Side-chain replacements in a minibinder designed against HigA

The starting design was a helical minibinder of 65 residues, modelled with its first helix lying against a largely helical face of the killer suppression protein HigA from Bacillota. All structures and changes in binding described here were computed, and none was checked by measurement.

Target sequence: MVVVGYGNNRTKKLCSDYKQARKLLGDLAAEKLFAALNFIENASTLNDVACFPAYHLHQLLGTQKDHFALDLGRKLGYRMTIKPDPPLSREDNNLDFNSKCSKVKCIIVVEVSNHYE

Starting binder sequence: MTDKQGRLAFKFALQVLMRMYGDEPKEELEKIVDKRLKEFLEEFPELSGKTVEEAKEAAKKAVNQ

Predicted complex (target, then binder):
């Protein structure tokens, strides 16, 4: 089971309040957000999420290299940005992607946003 | 995508639909669920016939509870 935390109160409310999510994101994006959260919470590690093709889980680059992102539905344009908690060690960050994700059993949702092209 | 992954993914999607639309008239809820099931099966055509039938049965049970 992957433990899910939230980086701020705004994100926590968005990810826990169906009415708020529907208002801010629309019905379909809200459905995808909560389905993804359910999937993550029932995963053994983040690697189960990495192996699910529709999410396109990937590590971000540059100043966000400790963050990962997943897609909340093709053509919706929303993404969920997460980070491992605790942060991956330098040694674990050098592992291949699937091995790296297998180390992650707790994540923080940093943001749910319409992705910037 | 494996059959096991597909069963879990649809289970979690279906739970969300019941929470979001459970107050709708049964006929409208059934239409929403049937549409989302069709979209799910079209997105993952590799799922086995057994898994497809299980998803259909789960959708029926959820609407009729």
């Amino acid at each position: 089971m992957v433990v899910v935390g939230y980086g701020n109160n705004r994100t926590k409310k968005l990810c826990s309040d169906y009415k708020q999510a529907r208002k801010l994101l629309g019905d379909l994006a809200a459905e995808k957000l909560f389905a993804a959260l359910n999937f993550i919470e029932n995963a053994s590690t983040l690697n189960d999420v990495a192996c699910f093709p529709a999410y396109h889980l990937h590590q971000l680059l540059g100043t966000q290299k400790d963050h990962f992102a997943l897609d909340l539905g093709r053509k919706l344009g929303y993404r969920m940005t997460i980070k491992p908690d605790p942060p991956l060690s330098r040694e674990d960050n050098n592992l291949d992607f699937n091995s790296k994700c297998s180390k992650v059993k707790c994540i923080i949702v940093v943001e749910v946003s319409n992705h910037y092209e | 995508m494996t059959d096991k992954q597909g069963r879990l993914a649809f289970k979690f999607a279906l739970q969300v639909l019941m929470r979001m639309y459970g107050d709708e008239p049964k006929e409208e809820l059934e239409k929403i669920v049937d549409k989302r099931l069709k979209e799910f099966l079209e997105e993952f055509p590799e799922l086995s016939g057994k898994t497809v039938e299980e998803a259909k049965e789960a959708a029926k049970k959820a609407v009729n509870q």

At one end of the interface, binder M1, A9 and F44 gathered around target F52, and binder Q5 hydrogen-bonded to the backbone of target C51. In the middle, binder F12 lay against target N38, F39 and N42, and binder V16 against target E31, F34 and A35. At the other end, binder R19 met target Y18, while binder M20 rested on target R22, D27, A30 and E31. Target E31 also touched binder L17, accepted a hydrogen bond from binder Y21 and formed a salt bridge with R36 on the binder's second helix. Each candidate was made by replacing binder residues in the best design so far.

Candidate 1, with F12W and A13G, was predicted to bind much worse than the starting design. The tryptophan kept the phenylalanine's neighbours and added a backbone hydrogen bond with target N38, while position 13 still only grazed target A35. Binder M20 lost its backbone hydrogen bond with target R22. These modest changes hardly explained the drop, although glycine may have destabilized the first helix.

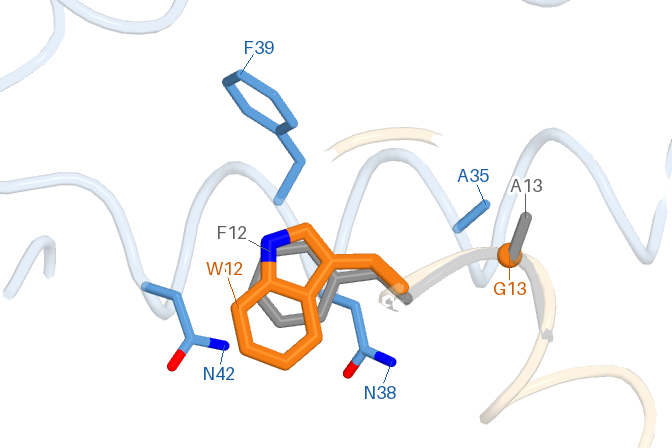
F12W and A13G beside target A35, N38, F39 and N42, with old side chains in gray, new ones in orange and target residues in blue. Throughout, dashed lines are the polar contacts of just the one model drawn; the text counts only contacts that most of the models share.

Candidate 2 carried F12L and M20F and was predicted to bind better. Leucine covered target N38, F39 and N42 and gained a backbone hydrogen bond with N38. At position 20, the ring gave up target D27 but reached target Y18 and F34, suggesting that an aromatic side chain suited this aromatic patch. Neither replacement was tested alone, and both were carried forward.

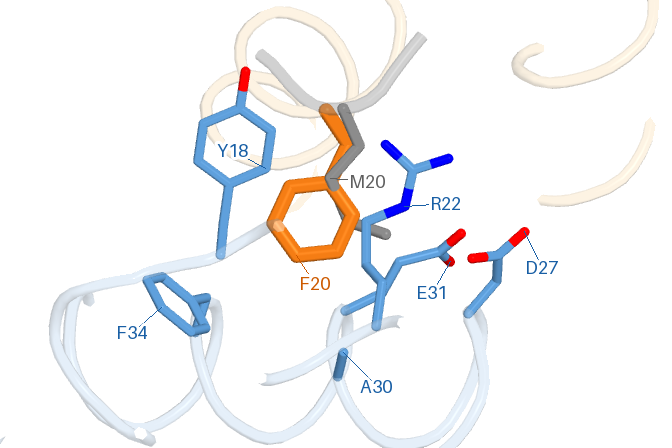
M20F among target Y18, R22, D27, A30, E31 and F34.

In candidate 3, M1I and Q15M were expected to reduce affinity sharply. At the binder's N-terminus, isoleucine lay on target F52 and P53 as methionine had. In the first helix, however, M15 could not reproduce the glutamine amide's hydrogen bond to target N38, and binder Q5 and L12 lost their hydrogen bonds too. These polar losses probably outweighed the packing gained by binder A9 and F44.

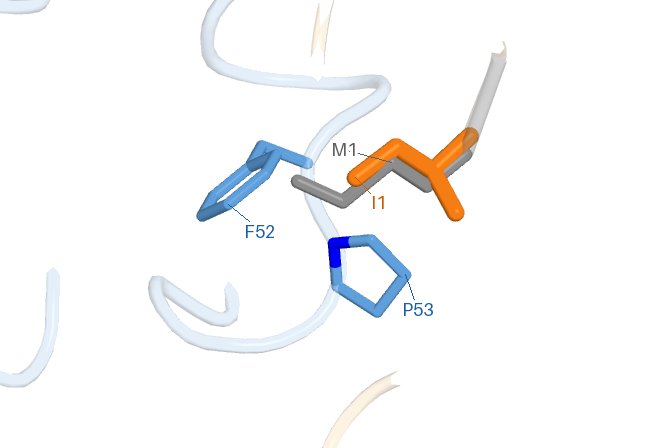
M1I near target F52 and P53, with the old binder superimposed on the new pose.

Candidate 4 combined Y21F and E43R, a pair predicted to be very harmful. Binder Y21 had leaned on target R22 and hydrogen-bonded to target E31 through a hydroxyl that phenylalanine lacks. Binder E43, in the second helix, had skirted target K32 and R74, where arginine might be repelled. The candidate could not be placed reliably on the target, so both explanations remained tentative.

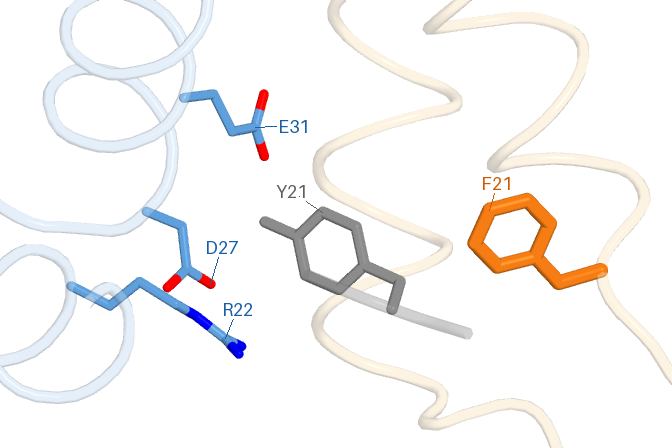
Y21F near target R22, D27 and E31, with the variant superimposed on the earlier pose.

Candidate 5, with F20W and Y21E, was predicted to bind far worse. No dependable binding geometry emerged. Tryptophan may have been too large for the site that binder F20 had filled beside target Y18 and F34, and glutamate would have put a negative charge next to target E31 in place of a hydrogen-bond donor.

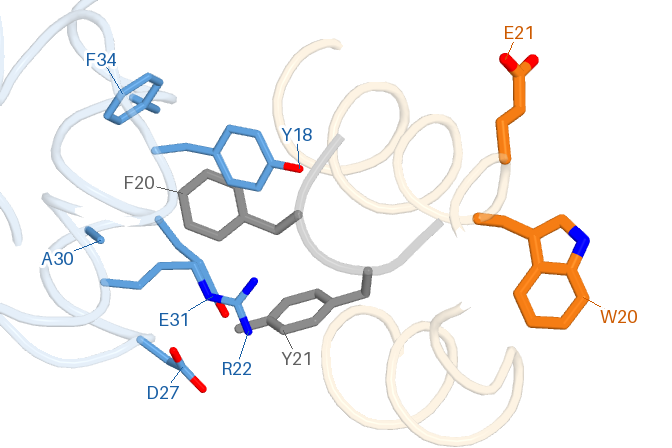
F20W and Y21E overlaid on the earlier pose, with target Y18, R22, D27, A30, E31 and F34.

In candidate 6, L8Q and A13H, both in the first helix, were expected to enhance affinity. Position 8 stayed peripheral, trading a faint contact with target F39 for one with target N42. Where alanine had scarcely reached target A35, histidine packed against it and hydrogen-bonded to target E31, making it the likelier contributor, though it was not tested alone. Both replacements joined the best design so far.

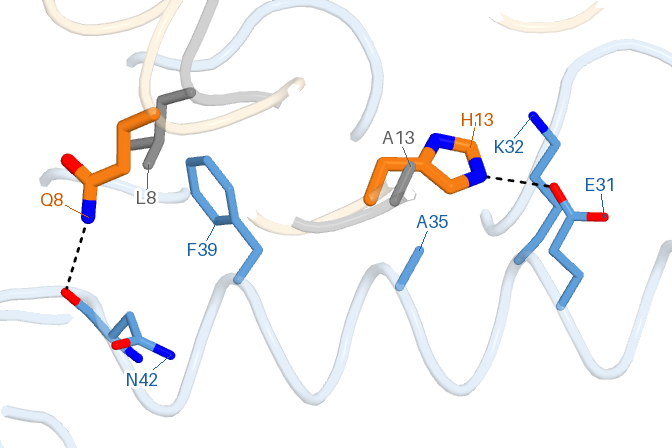
A13H and L8Q with target E31, K32, A35, F39 and N42.

Candidate 7 introduced H13L and R36K and was predicted to bind worse. Leucine lost the histidine's hydrogen bond to target E31 and only brushed target A35. Lysine preserved the salt bridge with target E31 but not the arginine's packing against it. Binder V16 and L17 also lost contact with that glutamate, although binder Y21 gained some, suggesting a looser fit around it overall.

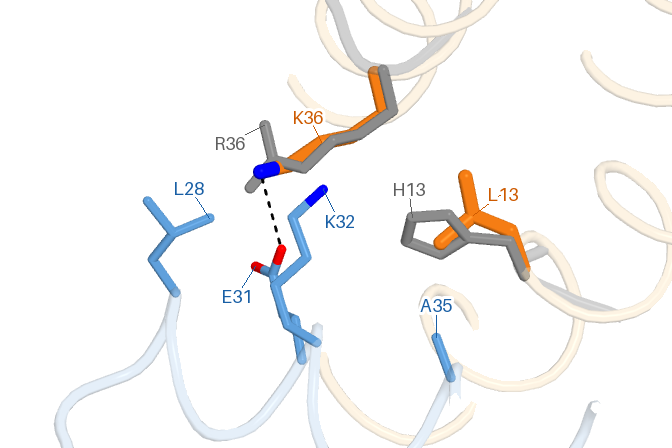
R36K and H13L with target L28, E31, K32 and A35.

Candidate 8, bearing L12K and Y21N, was expected to have much lower affinity. Its position on the target was uncertain, leaving only the old contacts as a guide. Lysine would have brought a charge to the nonpolar ring of target F39, and asparagine was probably too short to reach target E31 as tyrosine had.

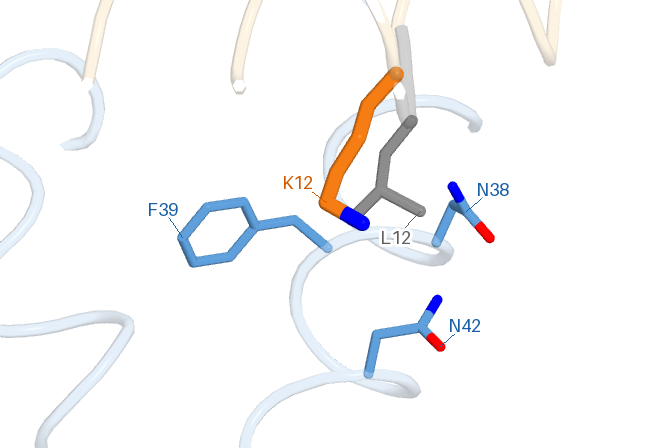
L12K beside target N38, F39 and N42.

In candidate 9, Q5K and Y21F were predicted to be strongly harmful. Binder Q5, early in the first helix, had by then only grazed target C51, and lysine found no lasting partner. Phenylalanine lost the hydrogen bond to target E31, and the adjacent binder F20 lost its backbone hydrogen bond with target R22. Because position 5 had made so little contact, the missing hydroxyl seemed the more plausible cause.

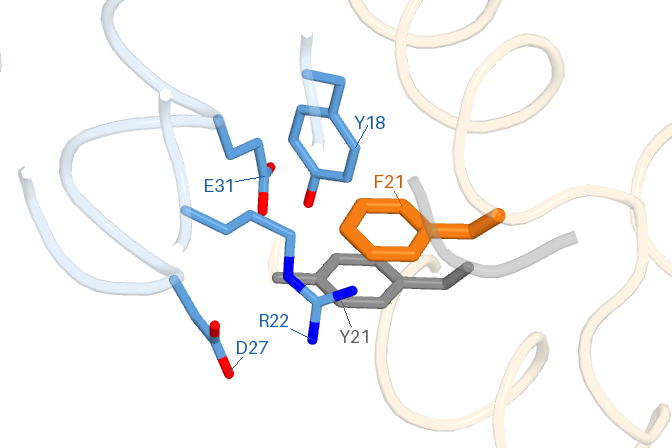
Y21F with target Y18, R22, D27 and E31.

Candidate 10 carried F20R and Y21R and was predicted to bind much worse. Binder R20 still touched target Y18 and F34 but let go of target R22, A30 and E31. Binder R21 formed salt bridges with target D27 and E31, yet sat close to the positive charge of target R22. The new ion pairs apparently could not offset that repulsion and the lost packing.

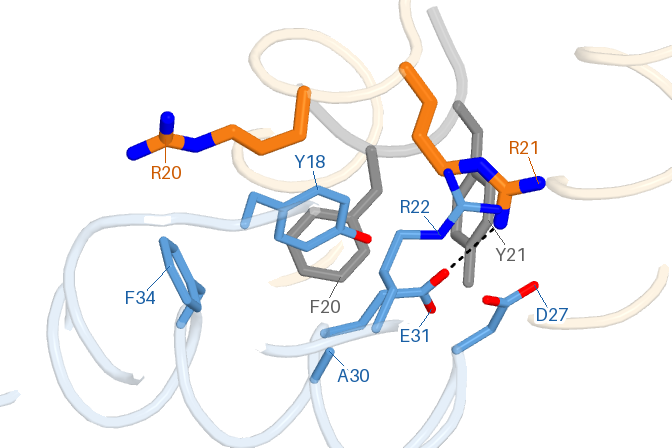
F20R and Y21R among target Y18, R22, D27, A30, E31 and F34.

In candidate 11, Q8A and Y21F were expected to reduce affinity greatly. No trustworthy model of the complex was obtained. Binder Q8 had hardly touched target N42, whereas binder Y21 had hydrogen-bonded to target E31. Y21F had now accompanied a large predicted loss with three different partners, which pointed to the hydroxyl without isolating it.

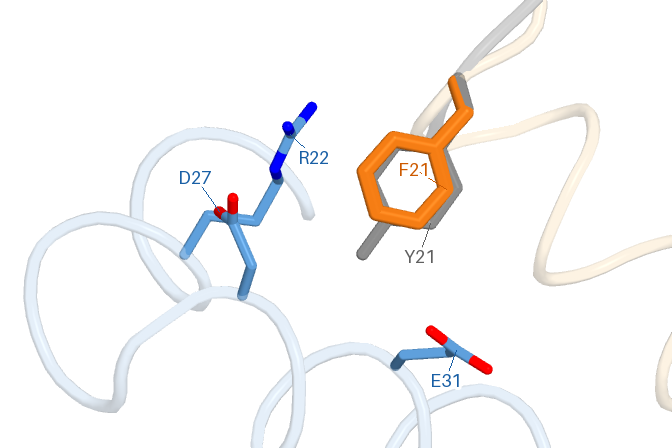
Y21F overlaid on the earlier pose, near target R22, D27 and E31.

Candidate 12, with H13K and F20M, was predicted to bind worse. Lysine gave up the histidine's contacts with target E31 and A35 and lay near the like-charged target K32. The return to methionine kept the backbone hydrogen bond with target R22 but no longer reached target Y18 or F34. Either change could have contributed.

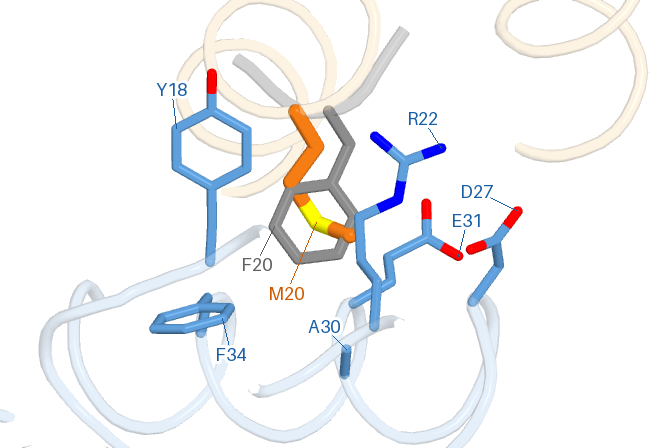
F20M among target Y18, R22, D27, A30, E31 and F34.

Candidate 13 paired A9L with V16Y, which together were predicted to be very harmful. Binder A9 had fitted against target F39 and F52, and binder V16 against target E31 and F34. Larger side chains may have held the first helix off this surface, but the modelled arrangement was too uncertain to show it.

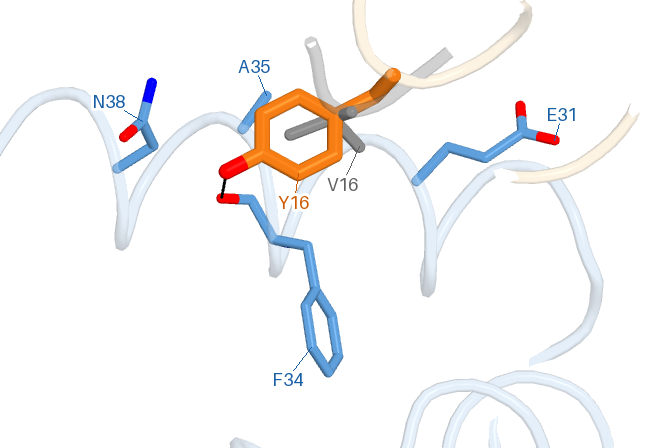
V16Y beside target E31, F34, A35 and N38.

In candidate 14, L17I and A55L were predicted to be helpful. Isoleucine touched target E31 more lightly than leucine had, and position 55, in the binder's third helix, made no consistent target contact before or after. Binder V16 regained its packing on target A35, but the contacts did not clearly explain the gain. Both replacements were carried forward.

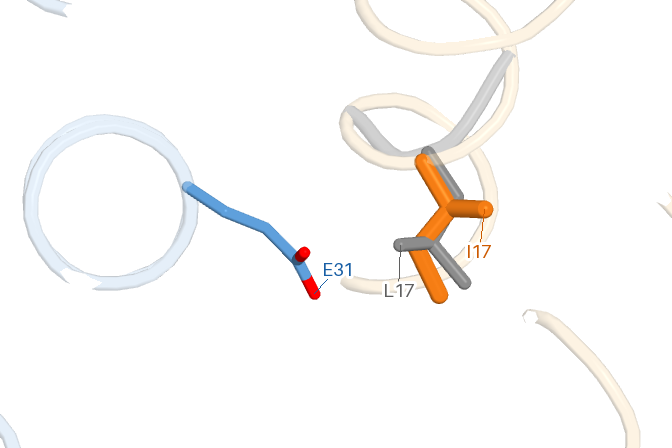
L17I beside target E31.

Candidate 15, with L12Q and V16A, was predicted to bind far worse. It had no well-defined placement on the target. Glutamine would have put a polar group where leucine had met target F39, and alanine would have covered less of target E31, F34 and A35 than valine, so the pair probably eroded the nonpolar middle of the interface.

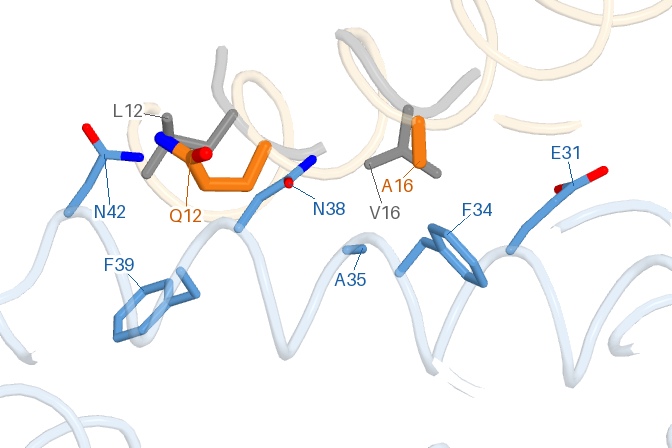
L12Q and V16A with target E31, F34, A35, N38, F39 and N42.

In candidate 16, L12M and R36L were expected to reduce affinity by a wide margin. Methionine retained the leucine's contacts with target N38, F39 and N42, whereas leucine at position 36 lost the salt bridge with target E31 and most of the arginine's packing. That loss seemed the likelier cause, and a new salt bridge between binder E43 and target K32 apparently did not make up for it.

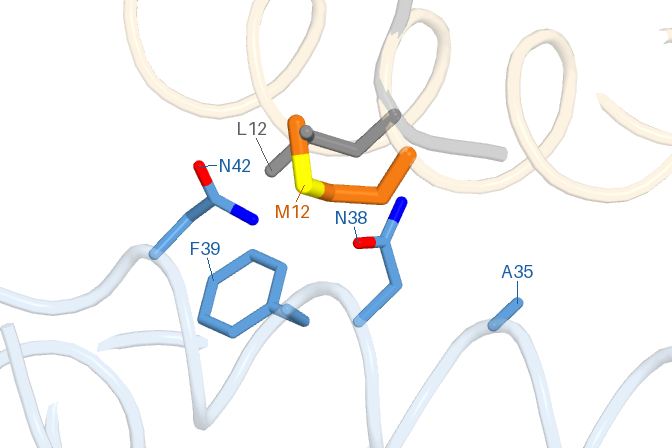
L12M beside target A35, N38, F39 and N42.

The best design overall was candidate 14, which carried L8Q, F12L, A13H, L17I, M20F and A55L. It was predicted to bind far better than the starting design, and its interface was modelled with confidence.

Final binder sequence: MTDKQGRQAFKLHLQVIMRFYGDEPKEELEKIVDKRLKEFLEEFPELSGKTVEELKEAAKKAVNQ

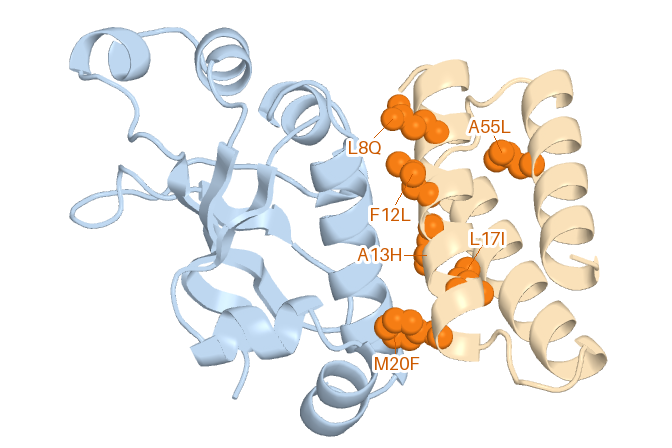
The final complex, with the target in pale blue, the binder in pale orange and side chains that differ from the start as orange spheres.

Taken together, the predictions favored a binder that surrounded target E31, with hydrogen bonds from binder H13 and Y21 and a salt bridge from binder R36. They also favored phenylalanine at binder position 20, against target Y18 and F34, and compact nonpolar side chains along the first helix: alanine at 9 on target F39 and F52, leucine at 12 on target F39, and valine at 16 on target F34 and A35. Binder Q15 supplied an amide for target N38, while binder M1 and F44 covered target F52 and P53.

Because replacements came in pairs, these preferences for single positions remained inferences. The predictions argued against removing the hydroxyl at binder position 21 or the arginine at 36, placing positive charges at 12, 13, 20 or 21 or a negative one at 21, putting glycine at 13, and crowding positions 9, 12, 16 or 20 with much bulkier side chains.